# Mutating a nanobody at the surface of a bacterial SH3 domain protein

The nanobody studied here covers a mixed surface on its target, a bacterial variant SH3 domain-containing protein. Strands carrying aromatic and acidic side chains are bordered by loops rich in hydrogen-bonding groups.

Target sequence: MYYKVAEAHESNYPNPITIKKGTKVKVGDKYNGPENWEKWRYCYTLDNRTEGWVPEQLLVIENEYGIILEDYTAKELNVEKNEIVKGIKELNGWLWCVKLIDNDEGWLPKEKLRS

Starting nanobody: QLQLVESGGGLVQAGGSLRLSCTASGFSPLMGWFRQGPGKEREFVASILAYTQTTYYADSVKGRFTISRDNAKNTLYLQMNSLKSEDTAVYYCAAEVRGRGLSVDYYDYWGKGTRVTVSS

Computed backbone of the complex, before any changes:
């Protein structure tokens, strides 16, 4: 499905966590704020090279470690208002998108998109 | 609610140095410094990630300012060297707890600011 960007989006994480199925990661502090982020865990790679939010449903967590159940990246797509993107899959209010202009891919918050 | 308290501001001569501190009441995955000069919009200065310690700087401060953090103390620092009159501003500590990306603002929590004045 194609969407029009209603509000510009820019990533806060210049080097997002990117991990292959079966990779072990460290699980950081649990989010306990008032919004719908309780289904996310903040993780970092064992070599301390990348960090980011990971959907809790993609993790098998034991103590301070987790195993990722499928290939995952926290990469977000940088977009300007009125750009057109193709939505591929949705997870926890975020949509994995492809920019029509250059085929760049990444997560976008679905609330910034209009169909 | 995360609380942020800045300190270390003051009056300094051009070419001088100053170190700002910001103590947070809890953990934040992304912390940064912003500044607002007289009659100007708040602008980004620097940011740092919690675990990788990856840093990002505005072009106007690269090579002169160094951001760092001590996660055990929940404290953010900004070492400012080779200060110029254009660096005169109120400096704000900011934190993002959730990485929401859903807000028009990247940062959810802000300190009250600390004033830096660079004299010629």
């Amino acid at each position: 499905m194609y969407y029009k960007v209603a509000e510009a989006h820019e990533s806060n994480y210049p080097n997002p966590i990117t991990i292959k199925k079966g990779t072990k990661v460290k699980v950081g502090d649990k989010y306990n704020g008032p919004e719908n982020w309780e289904k996310w865990r903040y993780c970092y790679t064992l070599d301390n090279r990348t960090e980011g939010w990971v959907p809790e449903q993609l993790l098998v967590i034991e103590n301070e470690y987790g195993i990722i159940l499928e290939d995952y990246t926290a990469k977000e797509l940088n977009v300007e208002k009125n750009e057109i993107v193709k939505g591929i899959k949705e997870l926890n209010g975020w949509l994995w998108c492809v920019k029509l202009i250059d085929n760049d891919e990444g997560w976008l918050p679905k609330e910034k998109l209009r169909s | 609610q995360l609380q942020l308290v800045e300190s270390g501001g003051g009056l300094v001569q051009a070419g001088g140095s100053l170190r700002l501190s910001c103590t947070a009441s809890g953990f934040s995955p992304l912390m940064g410094w912003f500044r607002q000069g007289p009659g100007k919009e708040r602008e980004f200065v620097a940011s740092i990630l919690a675990y990788t310690q990856t840093t990002y700087y505005a072009d106007s401060v690269k090579g002169r300012f160094t951001i760092s953090r001590d996660n055990a103390k929940n404290t953010l620092y900004l070492q400012m060297n080779s200060l110029k009159s254009e660096d005169t501003a109120v400096y704000y500590c900011a934190a993002e707890v959730r990485g929401r990306g859903l807000s028009v603002d990247y940062y959810d929590y802000w300190g009250k600011g600390t004033r830096v004045t660079v004299s010629s």

Numbering is sequential along each chain and follows no antibody scheme. In the starting model, binder residues 49 to 52 gather around target Glu51, while binder Val97, Arg98 and Arg100 meet target Tyr31, Trp37 and Trp53. All structures, and all judgments of whether binding rises, falls or holds, are computed rather than measured. Each mutant is made from, and compared with, the running best, initially the starting nanobody.

## 1. Valine 97 to isoleucine

Binder Val97 rests against target Tyr31. The isoleucine mutant is predicted to be a stronger binder than the starting design, and becomes the running best. Ile97 keeps that contact and adds a backbone hydrogen bond to target Trp53. The pose shifts, bringing hydrogen bonds from binder Arg100 to target Tyr13 and from binder Leu102 and Ser103 to target Asn12. The gain may owe more to this reseating than to the extra carbon's own packing.

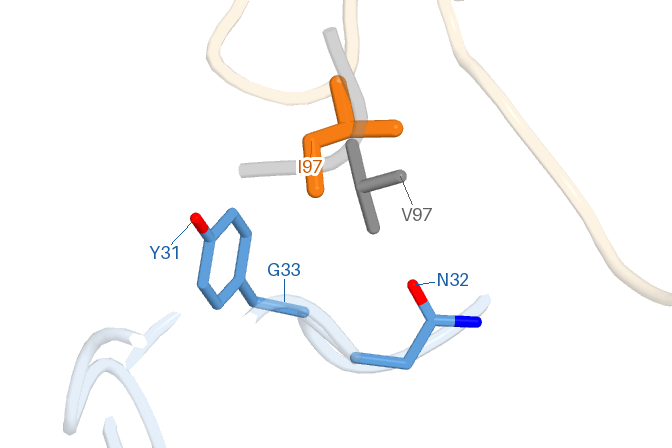
Valine 97 (gray) to isoleucine (orange), with target Tyr31, Asn32 and Gly33 in blue. These views use one predicted model apiece and draw its polar contacts as dashes; the text goes by what most predictions agree on, which may be fewer bonds.

## 2. Alanine 50 to tyrosine

Binder Ala50 hydrogen-bonds through its backbone to target Glu51. With tyrosine here, modelled engagement with the target intensifies, and the mutation is carried forward. Tyr50 makes the same bond, while neighbouring Tyr51 now reaches target Gly28. The ring gains no contact of its own, so it may help by positioning the loop.

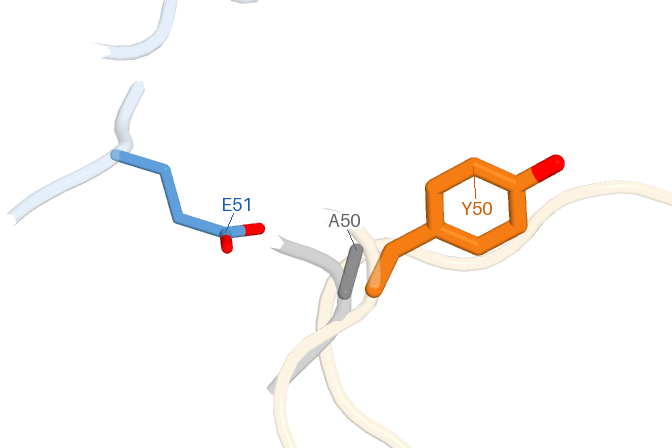
Alanine 50 to tyrosine, with target Glu51.

## 3. Tyrosine 106 to serine

Binder Tyr106 hydrogen-bonds to the backbone of target Glu10 and lies against target Ser11. The serine mutant is predicted to form a looser complex than the running best. Ser106 makes no lasting contact, and binder Ser103 loses its bond to target Asn12. Serine keeps a hydroxyl but probably lacks the reach to use it.

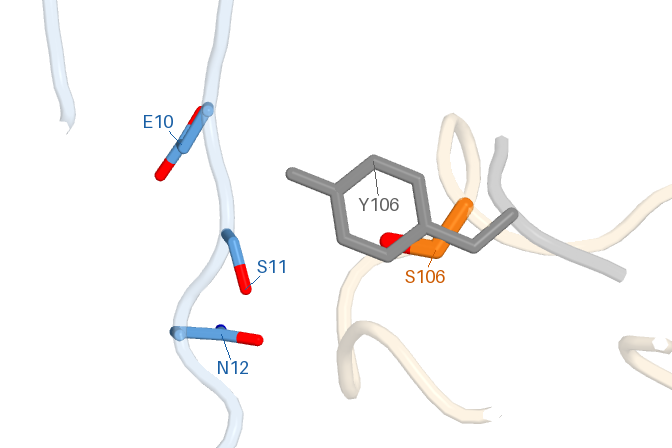
Tyrosine 106 to serine, with target Glu10, Ser11 and Asn12.

## 4. Threonine 52 to valine

Binder Thr52 lies along target residues 48 to 51, hydrogen-bonding to Glu51 through both backbone and side chain. Computed binding deteriorates after mutation to valine. The packing and backbone bond survive, but the side-chain bond goes, and binder Tyr51 loses target Gly28 and Asp29. New contacts from binder Phe27 and Arg98 do not compensate. Since valine has nearly threonine's shape, the missing hydroxyl is the likely cause.

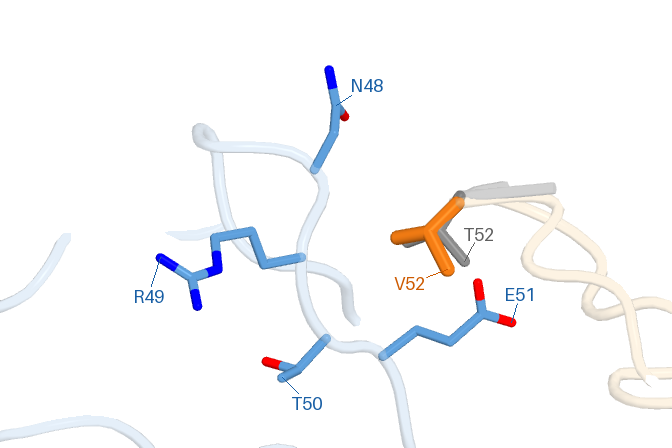
Threonine 52 to valine, with target Asn48, Arg49, Thr50 and Glu51.

## 5. Proline 29 to tyrosine and leucine 49 to tyrosine

Binder Pro29 sits against target Tyr42 and Trp53, and binder Leu49 against target Tyr13 and Glu51. Tyrosine at both positions leaves a far weaker predicted binder. The mutant cannot be placed reliably on the target. The larger rings may crowd these sites, although neither mutation can be blamed alone.

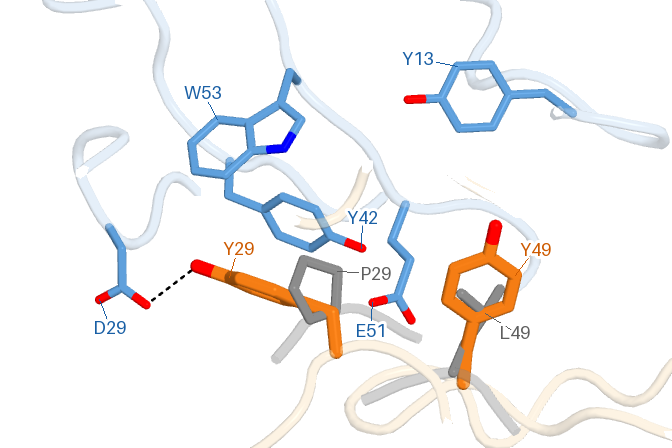
Proline 29 and leucine 49 to tyrosine, with target Tyr13, Tyr42, Glu51 and Trp53.

## 6. Leucine 49 to aspartate and tyrosine 109 to aspartate

Binder Leu49 contacts target Tyr13 and Glu51, whereas binder Tyr109 only grazes target Tyr31. The binder bearing both aspartates is predicted to underperform the running best by a wide margin. No dependable binding mode emerges. A carboxylate at position 49 could sacrifice hydrophobic packing and repel target Glu51, but its effect is not isolated.

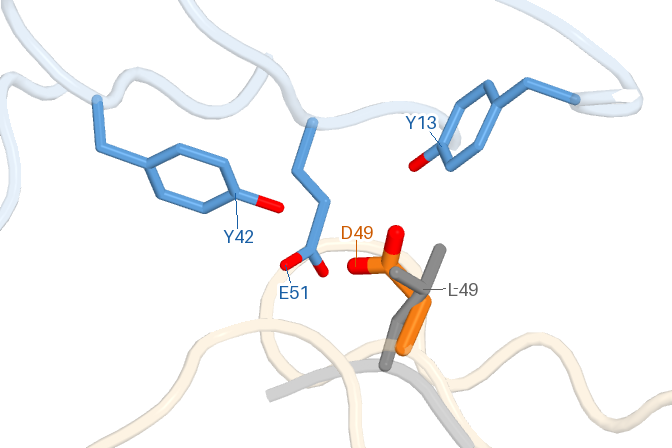
Leucine 49 to aspartate, laid onto the earlier design's pose, with target Tyr13, Tyr42 and Glu51.

## 7. Tyrosine 50 to glutamate

Binder Tyr50 holds target Glu51 through its backbone. The glutamate mutant is expected to be a much weaker binder than the running best. Its placement is uncertain. Because both alanine and tyrosine support the interface, size is an unlikely explanation, and repulsion from the acidic target Glu51 is more plausible.

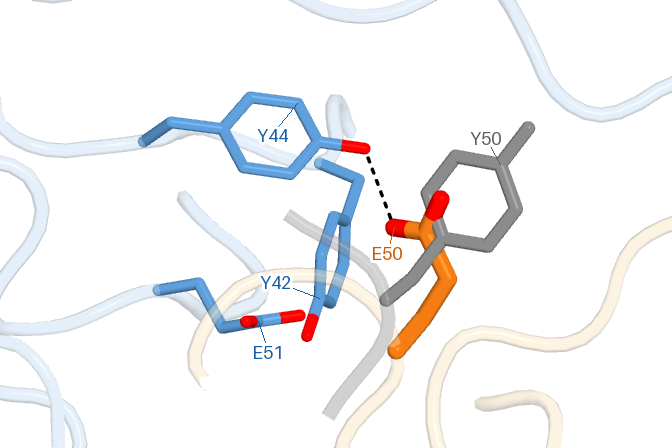
Tyrosine 50 to glutamate, with target Tyr42, Tyr44 and Glu51.

## 8. Isoleucine 97 to tyrosine

Binder Ile97 touches target Tyr31 and makes a backbone hydrogen bond to target Trp53. The tyrosine mutant's predicted engagement fades. Tyr97 keeps both interactions and extends over target Asn32, Gly33 and Pro34, but binder Tyr51 loses target Gly28 and Asp29, and binder Ser103 loses target Asn12. Accommodating the ring seems to cost more elsewhere than it gains locally.

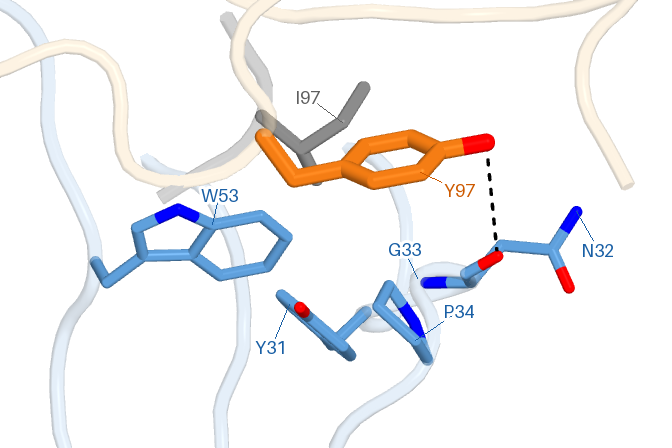
Isoleucine 97 to tyrosine, with target residues 31 to 34 and Trp53.

## 9. Tyrosine 51 to phenylalanine

Binder Tyr51 nestles among target Gly28, Tyr42, Tyr44 and Glu51. Its hydroxyl bonds to the backbone of target Asp29, and its own backbone to Glu51. With phenylalanine, the complex is predicted to be far less tight than that of the running best. No trustworthy pose remains. Only the hydroxyl is removed, which suggests that its hydrogen bond anchors the ring.

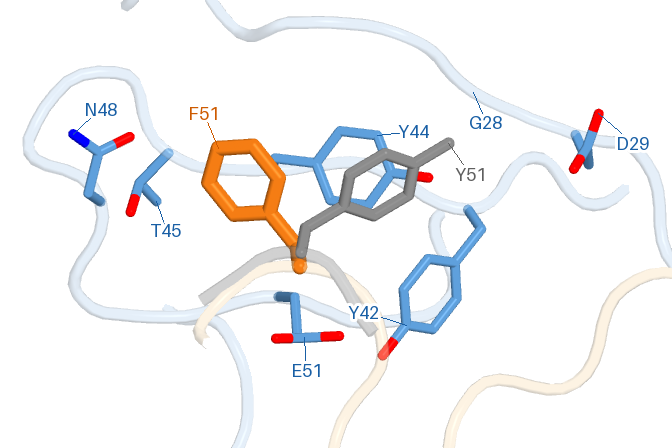
Tyrosine 51 to phenylalanine, with target Gly28, Asp29, Tyr42 and Tyr44.

## 10. Arginine 98 to phenylalanine and tyrosine 106 to arginine

Binder Arg98 leans on target Trp37, and binder Tyr106 engages target Glu10 and Ser11. After both mutations, modelled binding worsens. Phe98 touches target Trp37 and Trp53, while Arg106 keeps the bond to Glu10 but leaves Ser11. Packing grows elsewhere, yet binder Tyr51, Arg100 and Ser103 lose hydrogen bonds. That exchange may explain the decline, which cannot be assigned to either mutation.

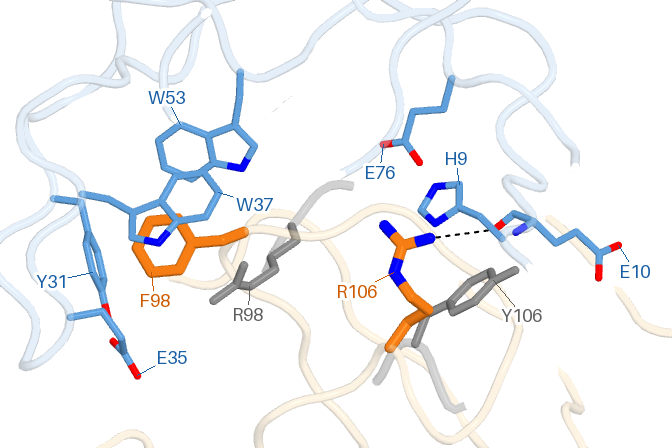
Arginine 98 to phenylalanine and tyrosine 106 to arginine, with target Glu10, Trp37 and Trp53.

## 11. Tyrosine 51 to glutamine

Binder Tyr51 sets its ring against target Tyr42 and Tyr44 while bonding to the backbone of target Asp29. Glutamine is predicted to leave the nanobody a much weaker binder. The model settles on no reliable arrangement. An amide can form hydrogen bonds, but probably cannot reproduce tyrosine's reach and flat packing surface.

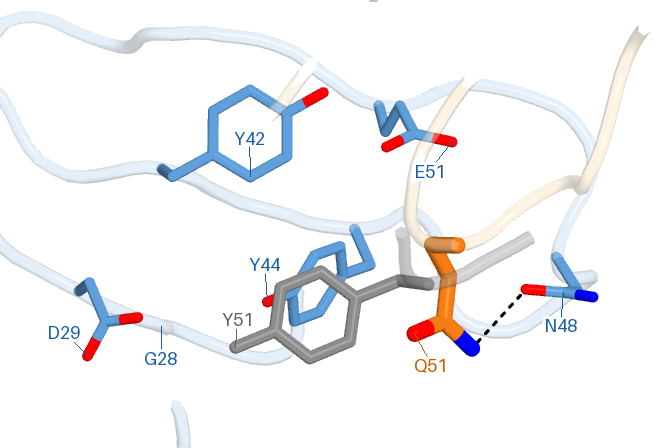
Tyrosine 51 to glutamine, with target Asp29, Tyr42, Tyr44 and Glu51.

## 12. Proline 29 to aspartate and serine 103 to tyrosine

Binder Pro29 meets target Tyr42 and Trp53, and binder Ser103 hydrogen-bonds to target Asn12. In the prediction, the double mutant falls far short of the running best. Its position on the target is unresolved. A charge against the aromatic patch, a bulky ring beside target Asn12, or both could be responsible.

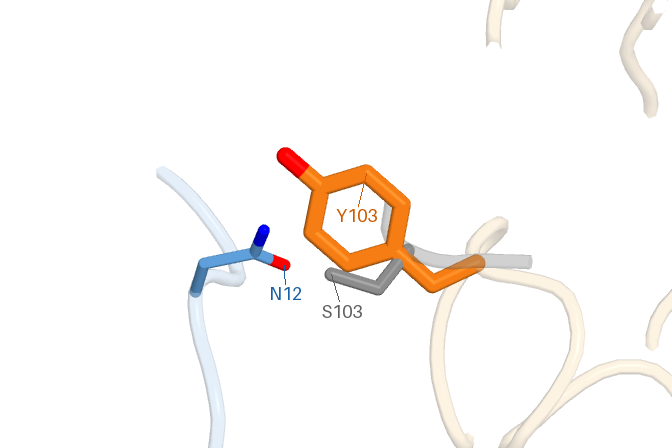
Serine 103 to tyrosine, laid onto the earlier design's pose, with target Asn12.

## 13. Leucine 30 to phenylalanine and threonine 54 to isoleucine

Binder Leu30 has no persistent target contact, and binder Thr54 only brushes target Arg49. The double mutant is predicted to be a stronger binder than the running best, and replaces it. Phe30 now lies against target Tyr13, while Ile54 remains marginal. Binder Phe27 gains target Trp53, and binder Tyr51 and Arg100 add hydrogen bonds to target Asp29 and Glu10 respectively, although Tyr51 gives up packing against target Glu51. The aromatic pairing at position 30 is a plausible contributor, but neither mutation is tested alone.

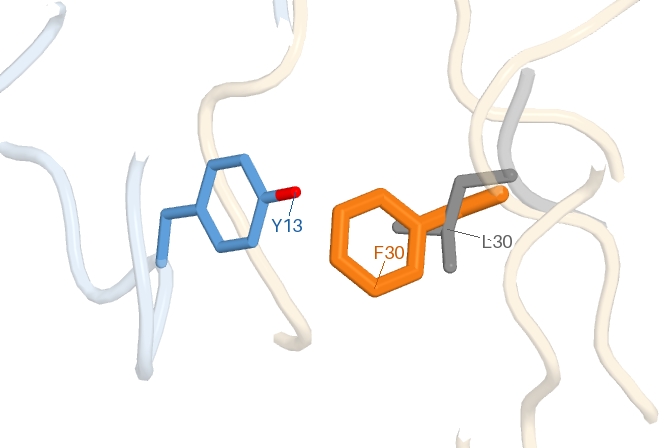
Leucine 30 to phenylalanine, with target Tyr13.

## 14. Tyrosine 50 to alanine and arginine 98 to phenylalanine

Binder Tyr50 makes its backbone bond to target Glu51, and binder Arg98 now contacts target Tyr31 and Trp37 and forms a salt bridge with target Glu35. The mutant's computed engagement fades sharply. Ala50 keeps the bond, but Phe98 retains only Trp37. Despite some new packing elsewhere, binder Phe27 leaves target Tyr42 and Trp53, and binder Tyr51 loses its added bond to target Asp29. Removing the salt bridge and reversing an earlier gain may both contribute.

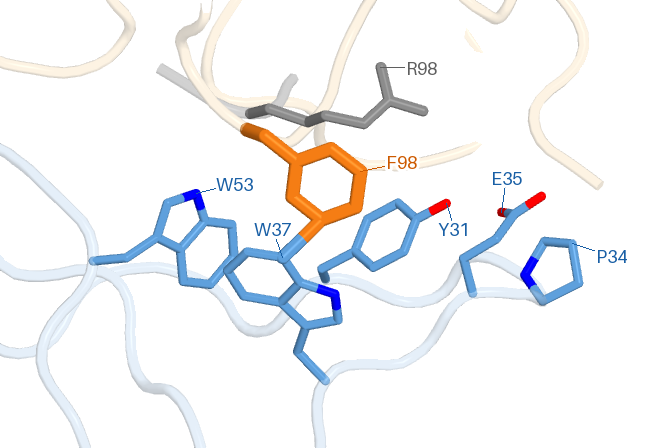
Arginine 98 to phenylalanine, with target Tyr31, Glu35 and Trp37.

## 15. Tyrosine 51 to arginine and threonine 52 to valine

Binder Tyr51 engages target Gly28, Asp29, Tyr42 and Tyr44, and both it and binder Thr52 hydrogen-bond to target Glu51. The mutant complex is expected to be much looser than that of the running best. No credible pose is found. Valine alone is unfavourable in mutant 4, and losing the aromatic ring probably compounds the damage.

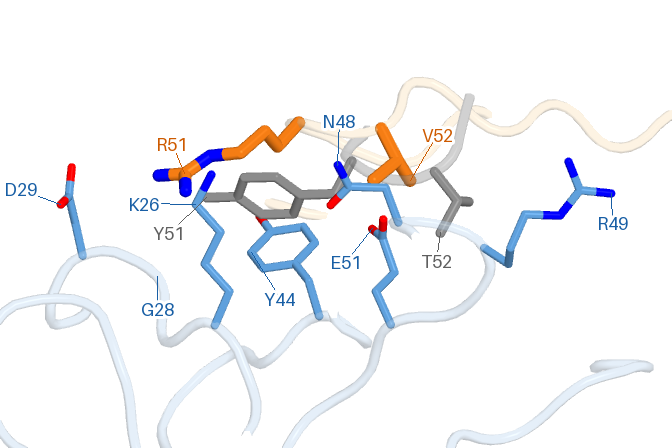
Tyrosine 51 to arginine and threonine 52 to valine, with target Asp29, Tyr44, Arg49 and Glu51.

## 16. Proline 29 to tyrosine and tyrosine 51 to alanine

Binder Pro29 and Tyr51 share target Tyr42, with the proline also touching target Trp53 and the tyrosine reaching target Gly28, Asp29 and Tyr44. Predicted binding deteriorates greatly after both mutations. The interface cannot be modelled with confidence. Losing the ring and hydroxyl at position 51 could suffice, so little can be inferred about position 29.

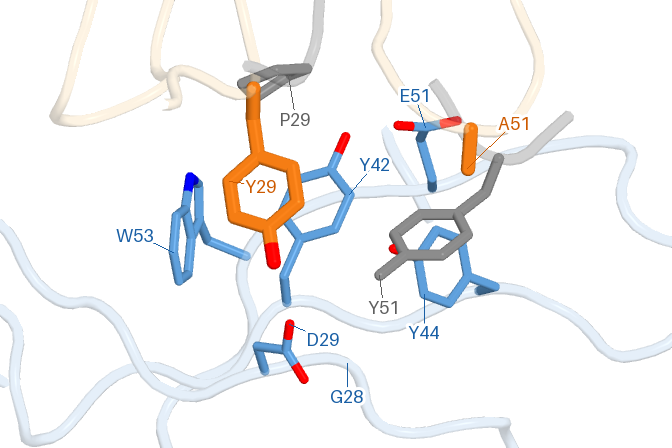
Proline 29 to tyrosine and tyrosine 51 to alanine, with target Asp29, Tyr42, Tyr44 and Trp53.

## 17. Tyrosine 51 to valine and glycine 101 to leucine

Binder Tyr51 bonds to target Asp29 beside target Tyr42 and Tyr44, while binder Gly101 skims target Asn12 and Tyr13. Together, the mutations leave a far weaker binder by computation. Its placement is unreliable. The result fits the other replacements of Tyr51, although leucine may also strain the loop at position 101.

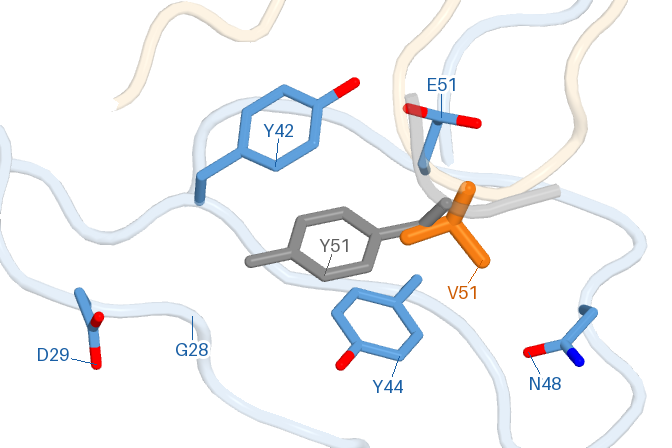
Tyrosine 51 to valine, with target Gly28, Asp29, Tyr42 and Tyr44.

## 18. Glutamine 53 to glycine

Binder Gln53 makes only glancing contact with target Glu51. The binder bearing glycine is predicted to underperform the running best. Gly53 is equally peripheral, so local contacts do not explain the result. Some packing is gained elsewhere, but binder Phe27 and Pro29 leave target Trp53, and binder Thr52 leaves target Arg49. Glycine may make the loop too flexible.

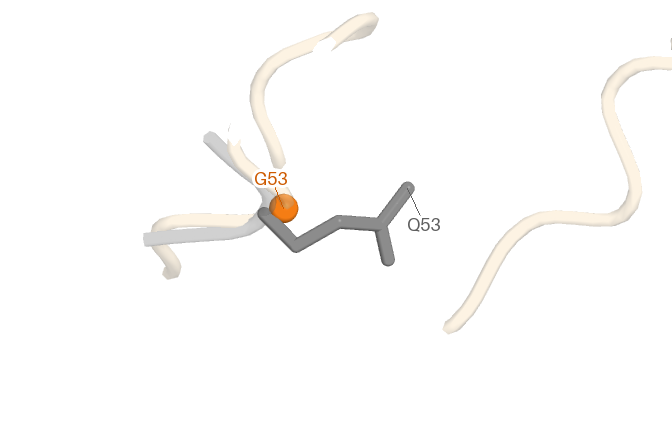
Glutamine 53 to glycine, with no target residue near enough to be drawn.

## 19. Serine 103 to glycine

Binder Ser103 hydrogen-bonds to target Asn12. The glycine mutant is predicted to be a weaker binder than the running best. Gly103 scarcely reaches Asn12, binder Arg100 loses its bond to target Glu10, and binder Phe27 and Pro29 leave target Trp53. Gains elsewhere, including a salt bridge from binder Arg98 to target Glu76, do not compensate. The serine hydroxyl probably helps secure this loop.

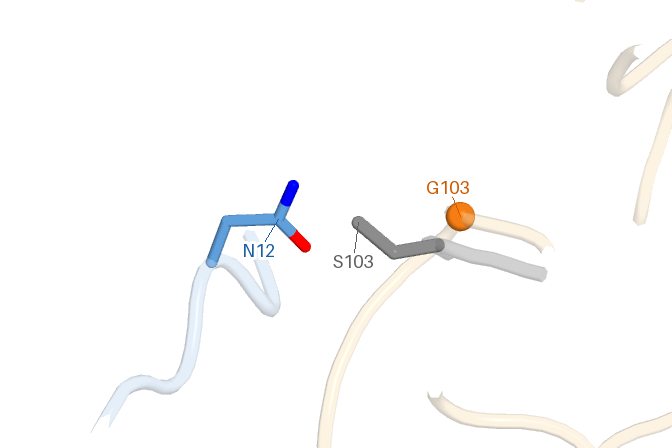
Serine 103 to glycine, with target Asn12.

## The resulting design and what the predictions favor

The overall best is mutant 13, which carries leucine 30 to phenylalanine, alanine 50 to tyrosine, threonine 54 to isoleucine and valine 97 to isoleucine. It is predicted to bind far better than the starting nanobody, with a confidently modelled interface.

Final sequence: QLQLVESGGGLVQAGGSLRLSCTASGFSPFMGWFRQGPGKEREFVASILYYTQITYYADSVKGRFTISRDNAKNTLYLQMNSLKSEDTAVYYCAAEIRGRGLSVDYYDYWGKGTRVTVSS

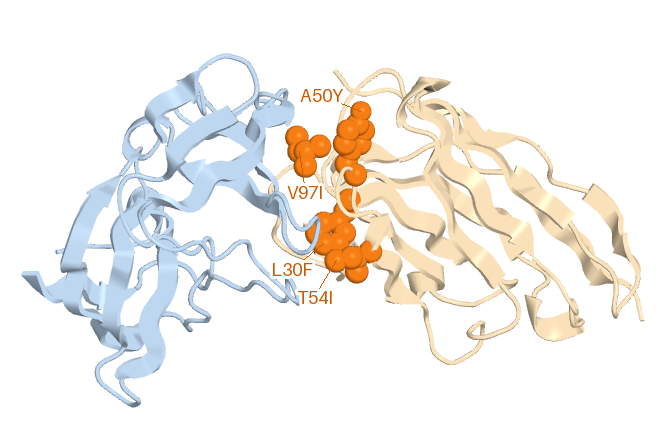
The whole final complex, with the target pale blue, the binder pale orange and the side chains that differ from the start as orange spheres.

The predictions most clearly favor tyrosine at binder position 51, where the ring meets target Tyr42 and Tyr44 and the hydroxyl reaches target Asp29. Even phenylalanine is a poor substitute. Around target Glu51, they prefer a hydrogen-bonding threonine at binder position 52, tyrosine over alanine at 50, and glutamine over glycine at 53.

In the binder's third variable loop, they favor a medium-sized aliphatic side chain at 97, with isoleucine ahead of both valine and tyrosine against target Tyr31. Binder Ser103 and Tyr106 supply a hydroxyl and a long aromatic side chain for target residues 10 to 12. Support for binder Pro29, Phe30 and Leu49 against the target's aromatic rings, and for binder Arg98 beside target Glu35, is less direct because it comes only from double mutants.

The predictions disfavor acidic side chains near target Glu51, glycine at binder position 53 or 103, and added bulk that comes at the expense of existing hydrogen bonds. This surface appears to reward extra packing chiefly when those bonds are preserved.